A lysine projected from one helix of the site, flanked by an isoleucine and a leucine, offering an antibody both a positive charge and a nonpolar surface. The target was an IclR-ED domain-containing protein from Nocardioidaceae, and the binder an antibody Fv, numbered sequentially along each chain. Every structure and every verdict on binding here came from computation, not measurement.

Target: MHSPVGRRLPAYSTALGRAILAEHPADVREALVPDAIDPITTHTVTERDAVLAIIDKAADLGYAAESDESCIGVRCFGVALPFARPAIDGLSVAVPMSRLDGAREDFIIETLLSVKARLSMEFAHSVR

Starting Fv: VH: EVKLQESGGGLVQPGGSMKLSCVASGFDFSKQWMSWVRQSPEKGLEWVAEIKSKKRKYATHYAESVKGKFIISRDDSKSRLYLQMNSLRAEDTGIYYCVLMKQKYPPHKYWGQGTSVTVSS VL: DIQLTQSPAFMAASPGEKVTITCSVSSSVVDTFMHWYQQKSETSPKPWIYGTFLSYSGVPVRFSGSGSGTSYSLTISSMEAEDAATYYCQQDLSPPSTFGGGTKLEIK

Co-folded model of the target and the binder:
Amino acid sequence: MHSPVGRRLPAYSTALGRAILAEHPADVREALVPDAIDPITTHTVTERDAVLAIIDKAADLGYAAESDESCIGVRCFGVALPFARPAIDGLSVAVPMSRLDGAREDFIIETLLSVKARLSMEFAHSVR
Amino acid sequence: EVKLQESGGGLVQPGGSMKLSCVASGFDFSKQWMSWVRQSPEKGLEWVAEIKSKKRKYATHYAESVKGKFIISRDDSKSRLYLQMNSLRAEDTGIYYCVLMKQKYPPHKYWGQGTSVTVSS
Amino acid sequence: DIQLTQSPAFMAASPGEKVTITCSVSSSVVDTFMHWYQQKSETSPKPWIYGTFLSYSGVPVRFSGSGSGTSYSLTISSMEAEDAATYYCQQDLSPPSTFGGGTKLEIK
């Protein structure tokens, strides 16, 4: 965790926030990503067009991931949860990169997508 | 076991047309995105086209170099991917690979053996 | 289109040498969408490293990847004869997906 004490992380620079933004219309995403992006770490993506491309890719995949952007040595994964339309809630997992391999990454991603899918079914039933 | 087998390559004259085919087995083809990648000595590996699943309304994307000339398509009932190539030029010469674009991890895991296309008079 | 420039285009290494191949990208991409392939003569490219640092099944532990932003690399900690091949990097963030021009690696 590399954030200064008390600092909140902007949604567009976190895996969780990017996953939530990916569920919003493109014009909403463009309005919420500023031209000037303050780095959290030396690896934070600060180019607006690149951040928007990352969010677009997350919309295709159903999840977002980032490494070193919010905390050096940590990889984060995020999915949006379906408790509102458009989404305002999400679920995230943070893992030290030194403990990560392809099998563990696959397991985390599949688990998050499975939880998202199950909760989408349960939410649809409860709103009735 | 995932298997991808390309066919339909060969020699064609400039300005001609050719249709490549790829037969897929060992996975649920209808849920996967598929692409064509080509390789030549001059340009190396070049992404040509992709086609998404029915869930994504079979959306397509093309490299600028082939836009308007090539048409990617699929037949989910036959587990086949196609590439219709029109107005062929010498620069389209190369080996064409069928690639399973697994949208989950790990990406781009399976490639076919390739089919050779030569555009020459 | 995002251009990827690999360096060097060609190199030779003796058994046991450390090898580093670099991939420079014309615009920032994200490590998740940077991949490497190994290709030997008369075969299709084999997926090798994905997400900058994750290995596909069967890739020897001597291979590792690193990088961020516009600069990525593939490292072989100790060259072996079987590692002679052409290596390609790929970005898959911004359509169209693009590849580097390749690095041909030979054994001395």

The first mutant changed heavy-chain Arg56 to Tyr, replacing a salt bridge partner of the target's Asp60. Predicted binding was unchanged, and the starting design remained the incumbent, the best so far. Tyrosine only grazed Asp60, so the bridge seemed dispensable, perhaps because heavy-chain Lys52 also paired with that aspartate.

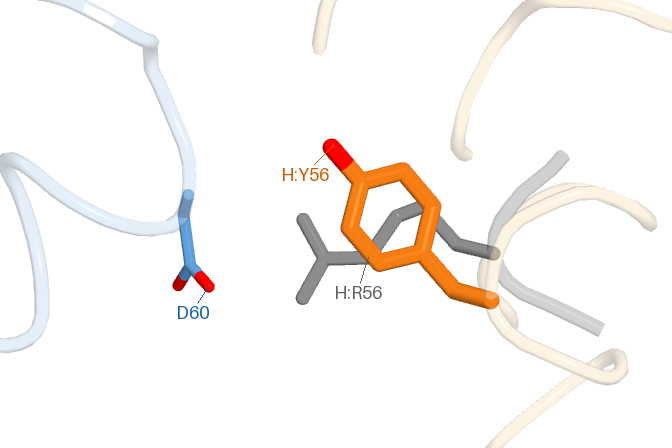
Heavy-chain Arg56 to Tyr beside the target's Asp60, with the old side chain gray, the new one orange and target residues blue. Here and below, any dashes link polar atoms that lie close in one sampled model; some don't hold up in repeat predictions, and the text doesn't count them.

Light-chain Phe53, which rested against the target's Met97, was changed to Leu. The modelled interaction got much weaker. No reliable pose emerged, but leucine is also hydrophobic, so the broad aromatic face probably mattered.

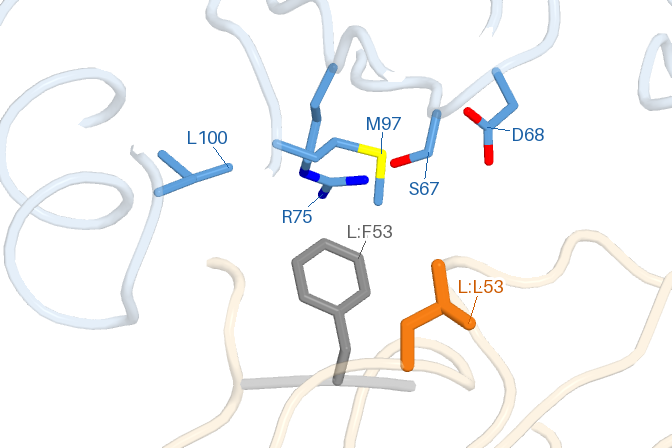
Light-chain Phe53 to Leu, with the target's Arg75, Met97 and Leu100.

The next mutant combined heavy-chain Arg56 to Ala, light-chain Ser28 to Asn and light-chain Phe53 to Glu. The old residues had contacted the target's Asp60, Glu47 and Met97, respectively. The result was a large predicted loss, without a trustworthy pose. Losing the ring at Met97 may have sufficed, though the mutations were not separated.

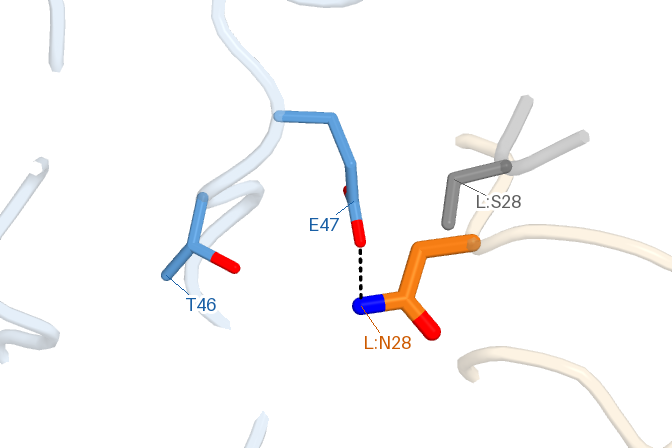
Light-chain Ser28 to Asn, with the target's Thr46 and Glu47.

Light-chain Asp92 to Pro altered a residue that held the target's Lys57 through a salt bridge and a backbone hydrogen bond. This mutant was far less likely to bind, by the model, and could not be placed with confidence. Proline lacks the charge and constrains the backbone, so it may have disrupted both interactions.

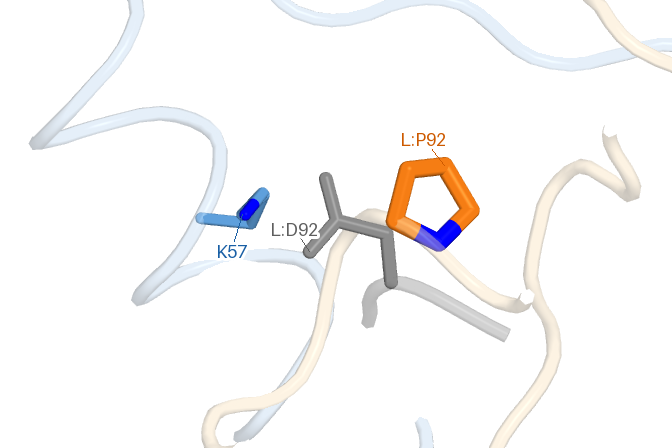
Light-chain Asp92 to Pro, laid onto the earlier design's pose, with the target's Lys57.

Light-chain Ser94, which just brushed the target's Ala53, was changed to Phe. The mutation was predicted to stabilize the complex, and this mutant became the incumbent. The ring lay across the target's Asp49, Ala50 and Ala53. Alanines leave a helix face open, and a large side chain probably covered surface that serine could not reach.

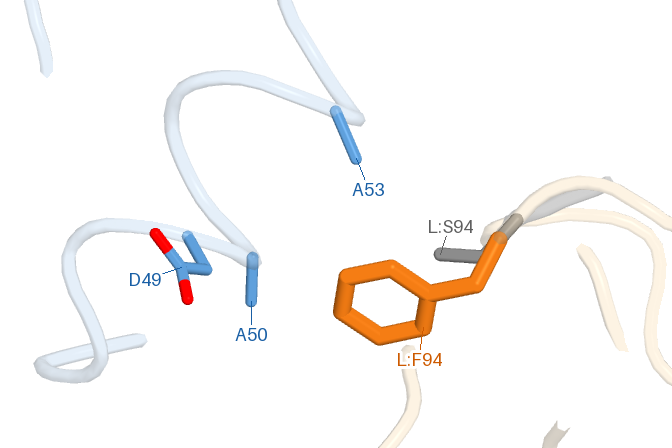
Light-chain Ser94 to Phe, with the target's Asp49, Ala50 and Ala53.

Onto that background came heavy-chain Asp28 to Thr, heavy-chain Tyr105 to His and light-chain Val30 to Ser. Asp28 had no persistent contact, Tyr105 leaned on the target's Tyr63 and Ile109, and Val30 on its Ile54. Predicted binding was greatly improved, and all three were carried forward in the new incumbent.

His105 hydrogen-bonded to the target's Tyr63 and sat against its Asp106 and Ile109. Ser30 still met Ile54, Thr28 stayed uninvolved, and heavy-chain Lys52 lost its bridge to Asp60. A compact, polar ring plausibly suited this partly polar patch, but no mutation could be credited alone.

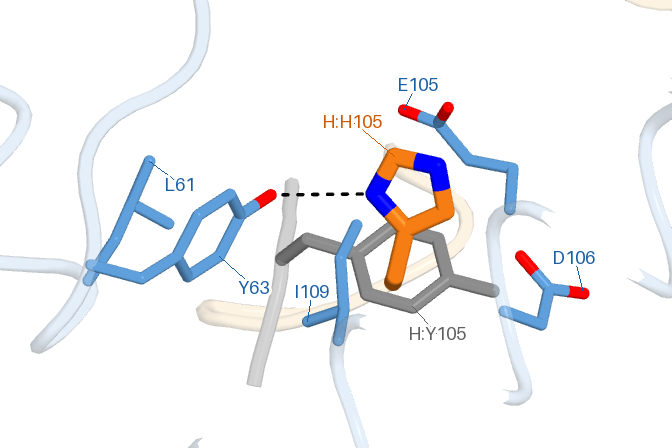
Heavy-chain Tyr105 to His, with the target's Tyr63, Asp106 and Ile109.

Heavy-chain Trp33 to His replaced a ring that lay against the target's Asp60. The modelled interaction got weaker. Histidine hydrogen-bonded to Asp60, and other hydrogen bonds appeared elsewhere, but light-chain Tyr50 lost its bond to the backbone of the target's Gly102. An exposed hydrogen bond competes with water and may not have repaid the loss of tryptophan's broad surface.

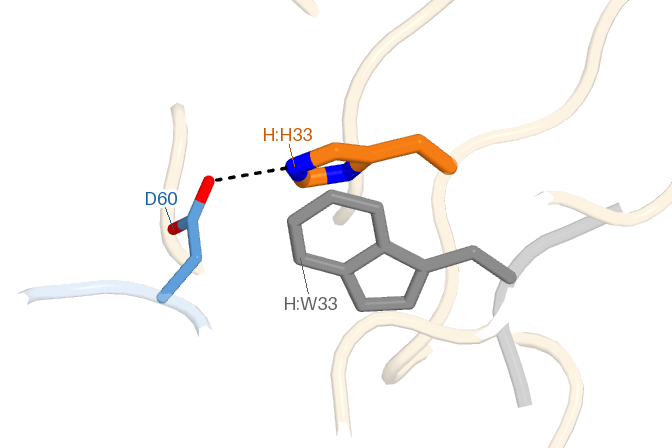
Heavy-chain Trp33 to His, with the target's Asp60.

Heavy-chain Met101 to Asn was then combined with light-chain Thr32 to Asp and Leu54 to Asn. Met101 had no lasting contact, Thr32 hydrogen-bonded to the target's Arg75, and Leu54 covered its Asp101, Gly102 and Glu105. Together they were predicted to destabilize the complex. Asp32 bridged to Arg75 but sat near the negative Glu105, while Asn54 scarcely reached the target. The light-chain contacts from Tyr50 to Gly102 and Phe53 to Met97 also vanished. Repulsion and looser packing could both have contributed.

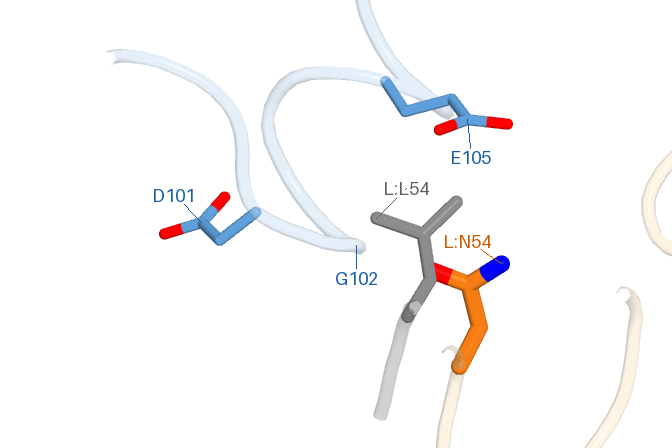
Light-chain Leu54 to Asn, with the target's Asp101, Gly102 and Glu105.

Another mutant carried heavy-chain Gln32 to Asn, heavy-chain Lys104 to Asn and light-chain Asp31 to Thr. Gln32 made no regular contact, and Lys104 rested on the target's Leu113. Asp31, originally paired with the target's Arg75, lay near its like-charged Asp68 in the incumbent. There was no clear predicted gain or loss. Neither asparagine engaged the target, and Thr31 skimmed its Ser67. The Leu113 contact looked expendable, unless another change compensated.

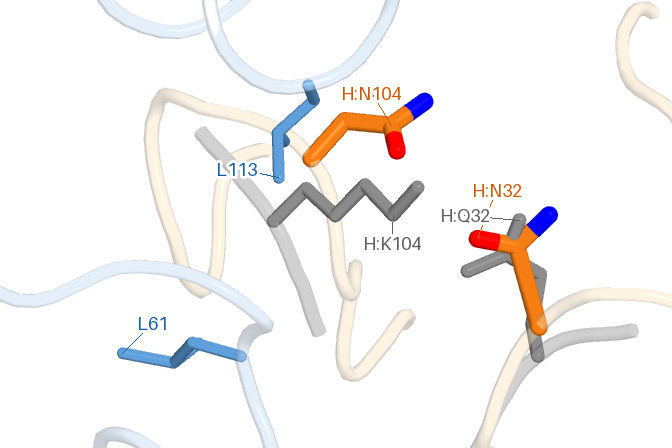
Heavy-chain Lys104 to Asn and Gln32 to Asn, with the target's Leu61 and Leu113.

Light-chain Val29 to Ile enlarged a residue with no stable target contact. The modelled interaction stayed about as strong. Isoleucine also stayed clear of the target, and this conservative swap apparently only shuffled neighboring contacts.

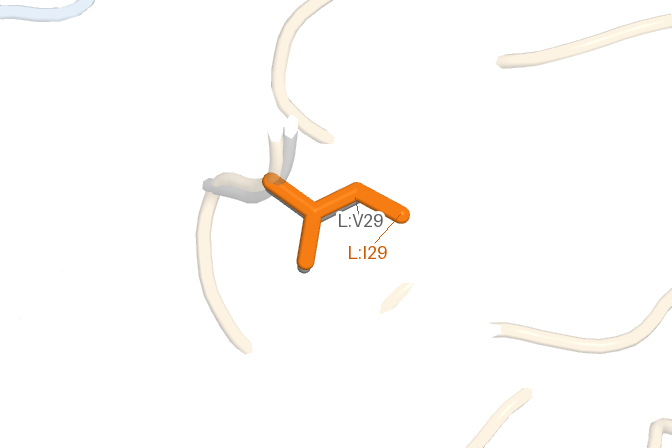
Light-chain Val29 to Ile, with no target residue close enough to draw.

Light-chain Asp31 to Thr was next tried alone, removing the charge near the target's Asp68. Predicted binding was essentially unchanged, so the incumbent stood. Threonine lightly touched the target's Ser67, heavy-chain Lys52 regained its bridge to Asp60, and new hydrogen bonds reached the target's backbone. The contacts did not explain why these apparent benefits yielded nothing.

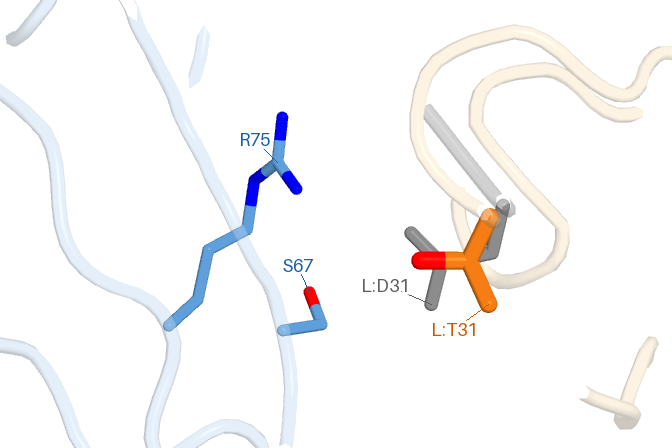
Light-chain Asp31 to Thr, with the target's Ser67 and Arg75.

The light-chain mutations Ser30 to Gln, Phe33 to Glu and Leu54 to Asp came together. Ser30 had touched the target's Ile54, Phe33 its Lys57 and Leu61, and Leu54 the stretch around its Gly102. A large predicted loss followed. Gln30 added a hydrogen bond to the target's Glu69, and Glu33 bridged to Lys57 but left Leu61. Asp54 sat near the target's Glu105, and light-chain Thr32 and Tyr50 lost their hydrogen bonds. Trading hydrophobic cover for carboxylates, one beside a like charge, probably outweighed the new bonds.

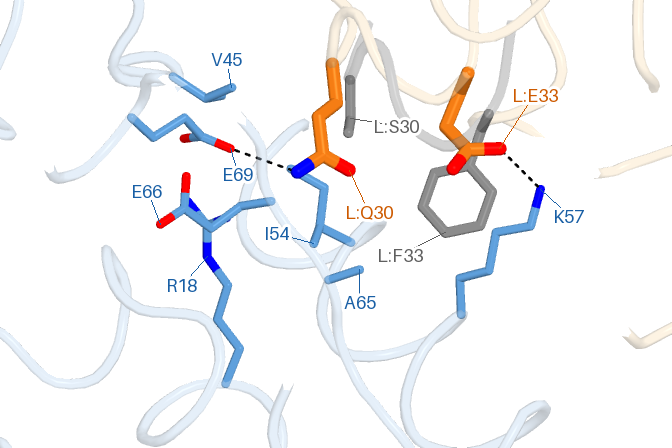
Light-chain Ser30 to Gln and Phe33 to Glu, with the target's Ile54, Lys57 and Glu69.

Light-chain Thr32 to Asp, on its own, replaced the hydroxyl that bonded to the target's Arg75. By the model, this mutant was less likely to bind. A salt bridge to Arg75 formed, but light-chain Tyr50 again let go of Gly102. Stripping water from a carboxylate is costly, and the bridge may not have covered that cost in such acidic surroundings.

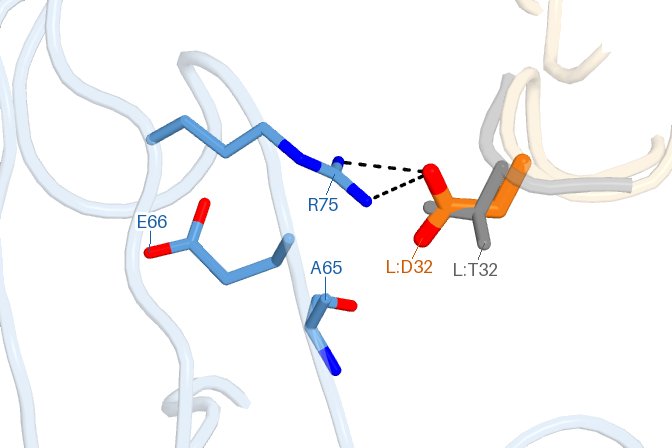
Light-chain Thr32 to Asp, with the target's Ala65, Glu66 and Arg75.

Heavy-chain Lys52 to Ile was joined by light-chain Asp31 to Tyr and Phe33 to Leu. Lys52 had been at the fringe of the target's Asp60, Asp31 near its Asp68, and Phe33 against its Lys57 and Leu61. The complex was predicted to be strongly destabilized. With no dependable pose, the cause stayed uncertain, although both mutants lacking Phe33 fared poorly.

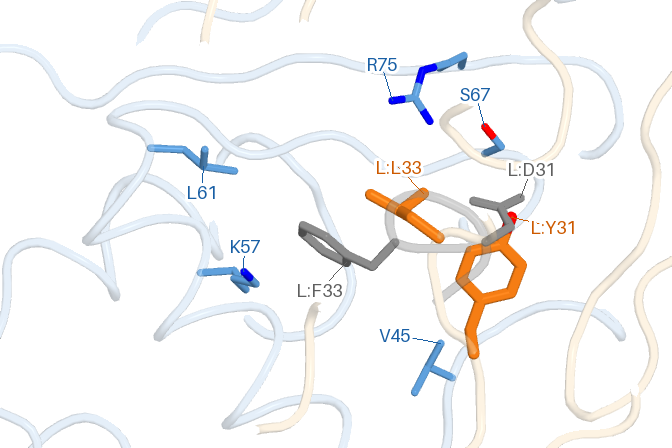
Light-chain Phe33 to Leu and Asp31 to Tyr, laid onto the earlier design's pose, with the target's Lys57, Leu61, Ser67 and Arg75.

Heavy-chain Pro106 to Thr was combined with light-chain Tyr50 to Ser and Phe53 to Tyr. Pro106 had grazed the target's Asp106, Tyr50 had hydrogen-bonded to that aspartate and the Gly102 backbone, and Phe53 had met Met97. Predicted binding was reduced. Tyr53 kept the Met97 contact, but Thr106 and Ser50 made no steady ones, and heavy-chain His105 slipped off the target's Asp106 and Ile109. Serine was probably too short to replace Tyr50, though that mutation was not isolated.

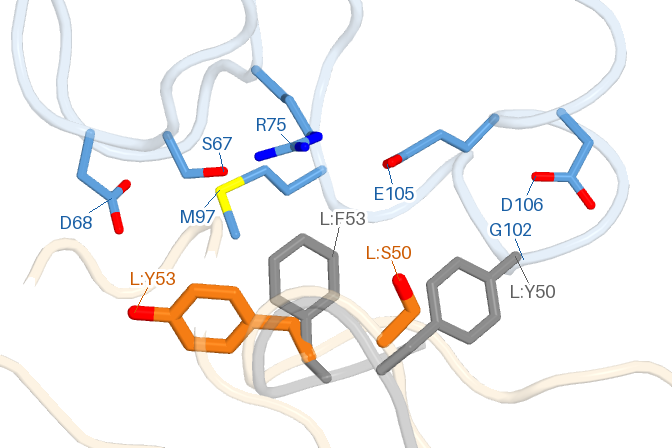
Light-chain Phe53 to Tyr and Tyr50 to Ser, with the target's Met97, Gly102 and Asp106.

The best design overall therefore carried heavy-chain Asp28 to Thr and Tyr105 to His, with light-chain Val30 to Ser and Ser94 to Phe. Its modelled interaction was much stronger than that of the start, and its interface was confidently predicted.

Final Fv: VH: EVKLQESGGGLVQPGGSMKLSCVASGFTFSKQWMSWVRQSPEKGLEWVAEIKSKKRKYATHYAESVKGKFIISRDDSKSRLYLQMNSLRAEDTGIYYCVLMKQKHPPHKYWGQGTSVTVSS VL: DIQLTQSPAFMAASPGEKVTITCSVSSSVSDTFMHWYQQKSETSPKPWIYGTFLSYSGVPVRFSGSGSGTSYSLTISSMEAEDAATYYCQQDLFPPSTFGGGTKLEIK

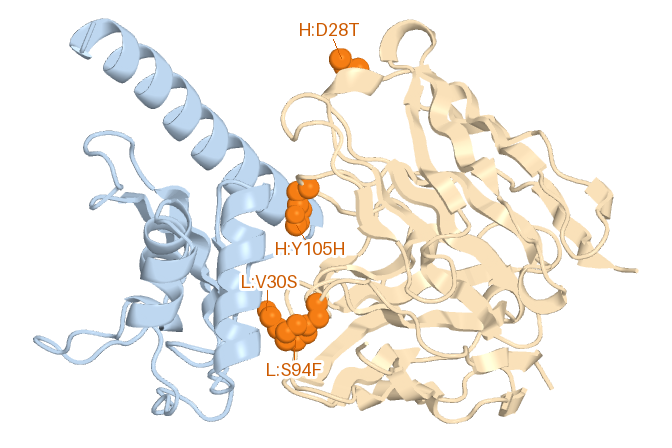
The whole final complex, with the target pale blue, the binder pale orange and side chains that differ from the start as orange spheres.

The predictions favored aromatic cover on this target: light-chain Phe53 on Met97, light-chain Phe94 over Ala50 and Ala53, and heavy-chain Trp33 against Asp60. They also favored light-chain Asp92 at the target's Lys57 and neutral light-chain Thr32 at its Arg75. Evidence from combined mutations supported heavy-chain His105 at the target's Tyr63, light-chain Phe33 over Lys57 and Leu61, and light-chain Leu54 and Tyr50 around Gly102, where several weaker mutants lost the tyrosine's hydrogen bond.

Light-chain positions 29 and 31 and heavy-chain position 56 tolerated the single substitutions tried. The predictions argued against shrinking the contacting rings, putting proline at light-chain position 92, placing carboxylates near the target's Glu105, or assuming that an added salt bridge would make a better binder.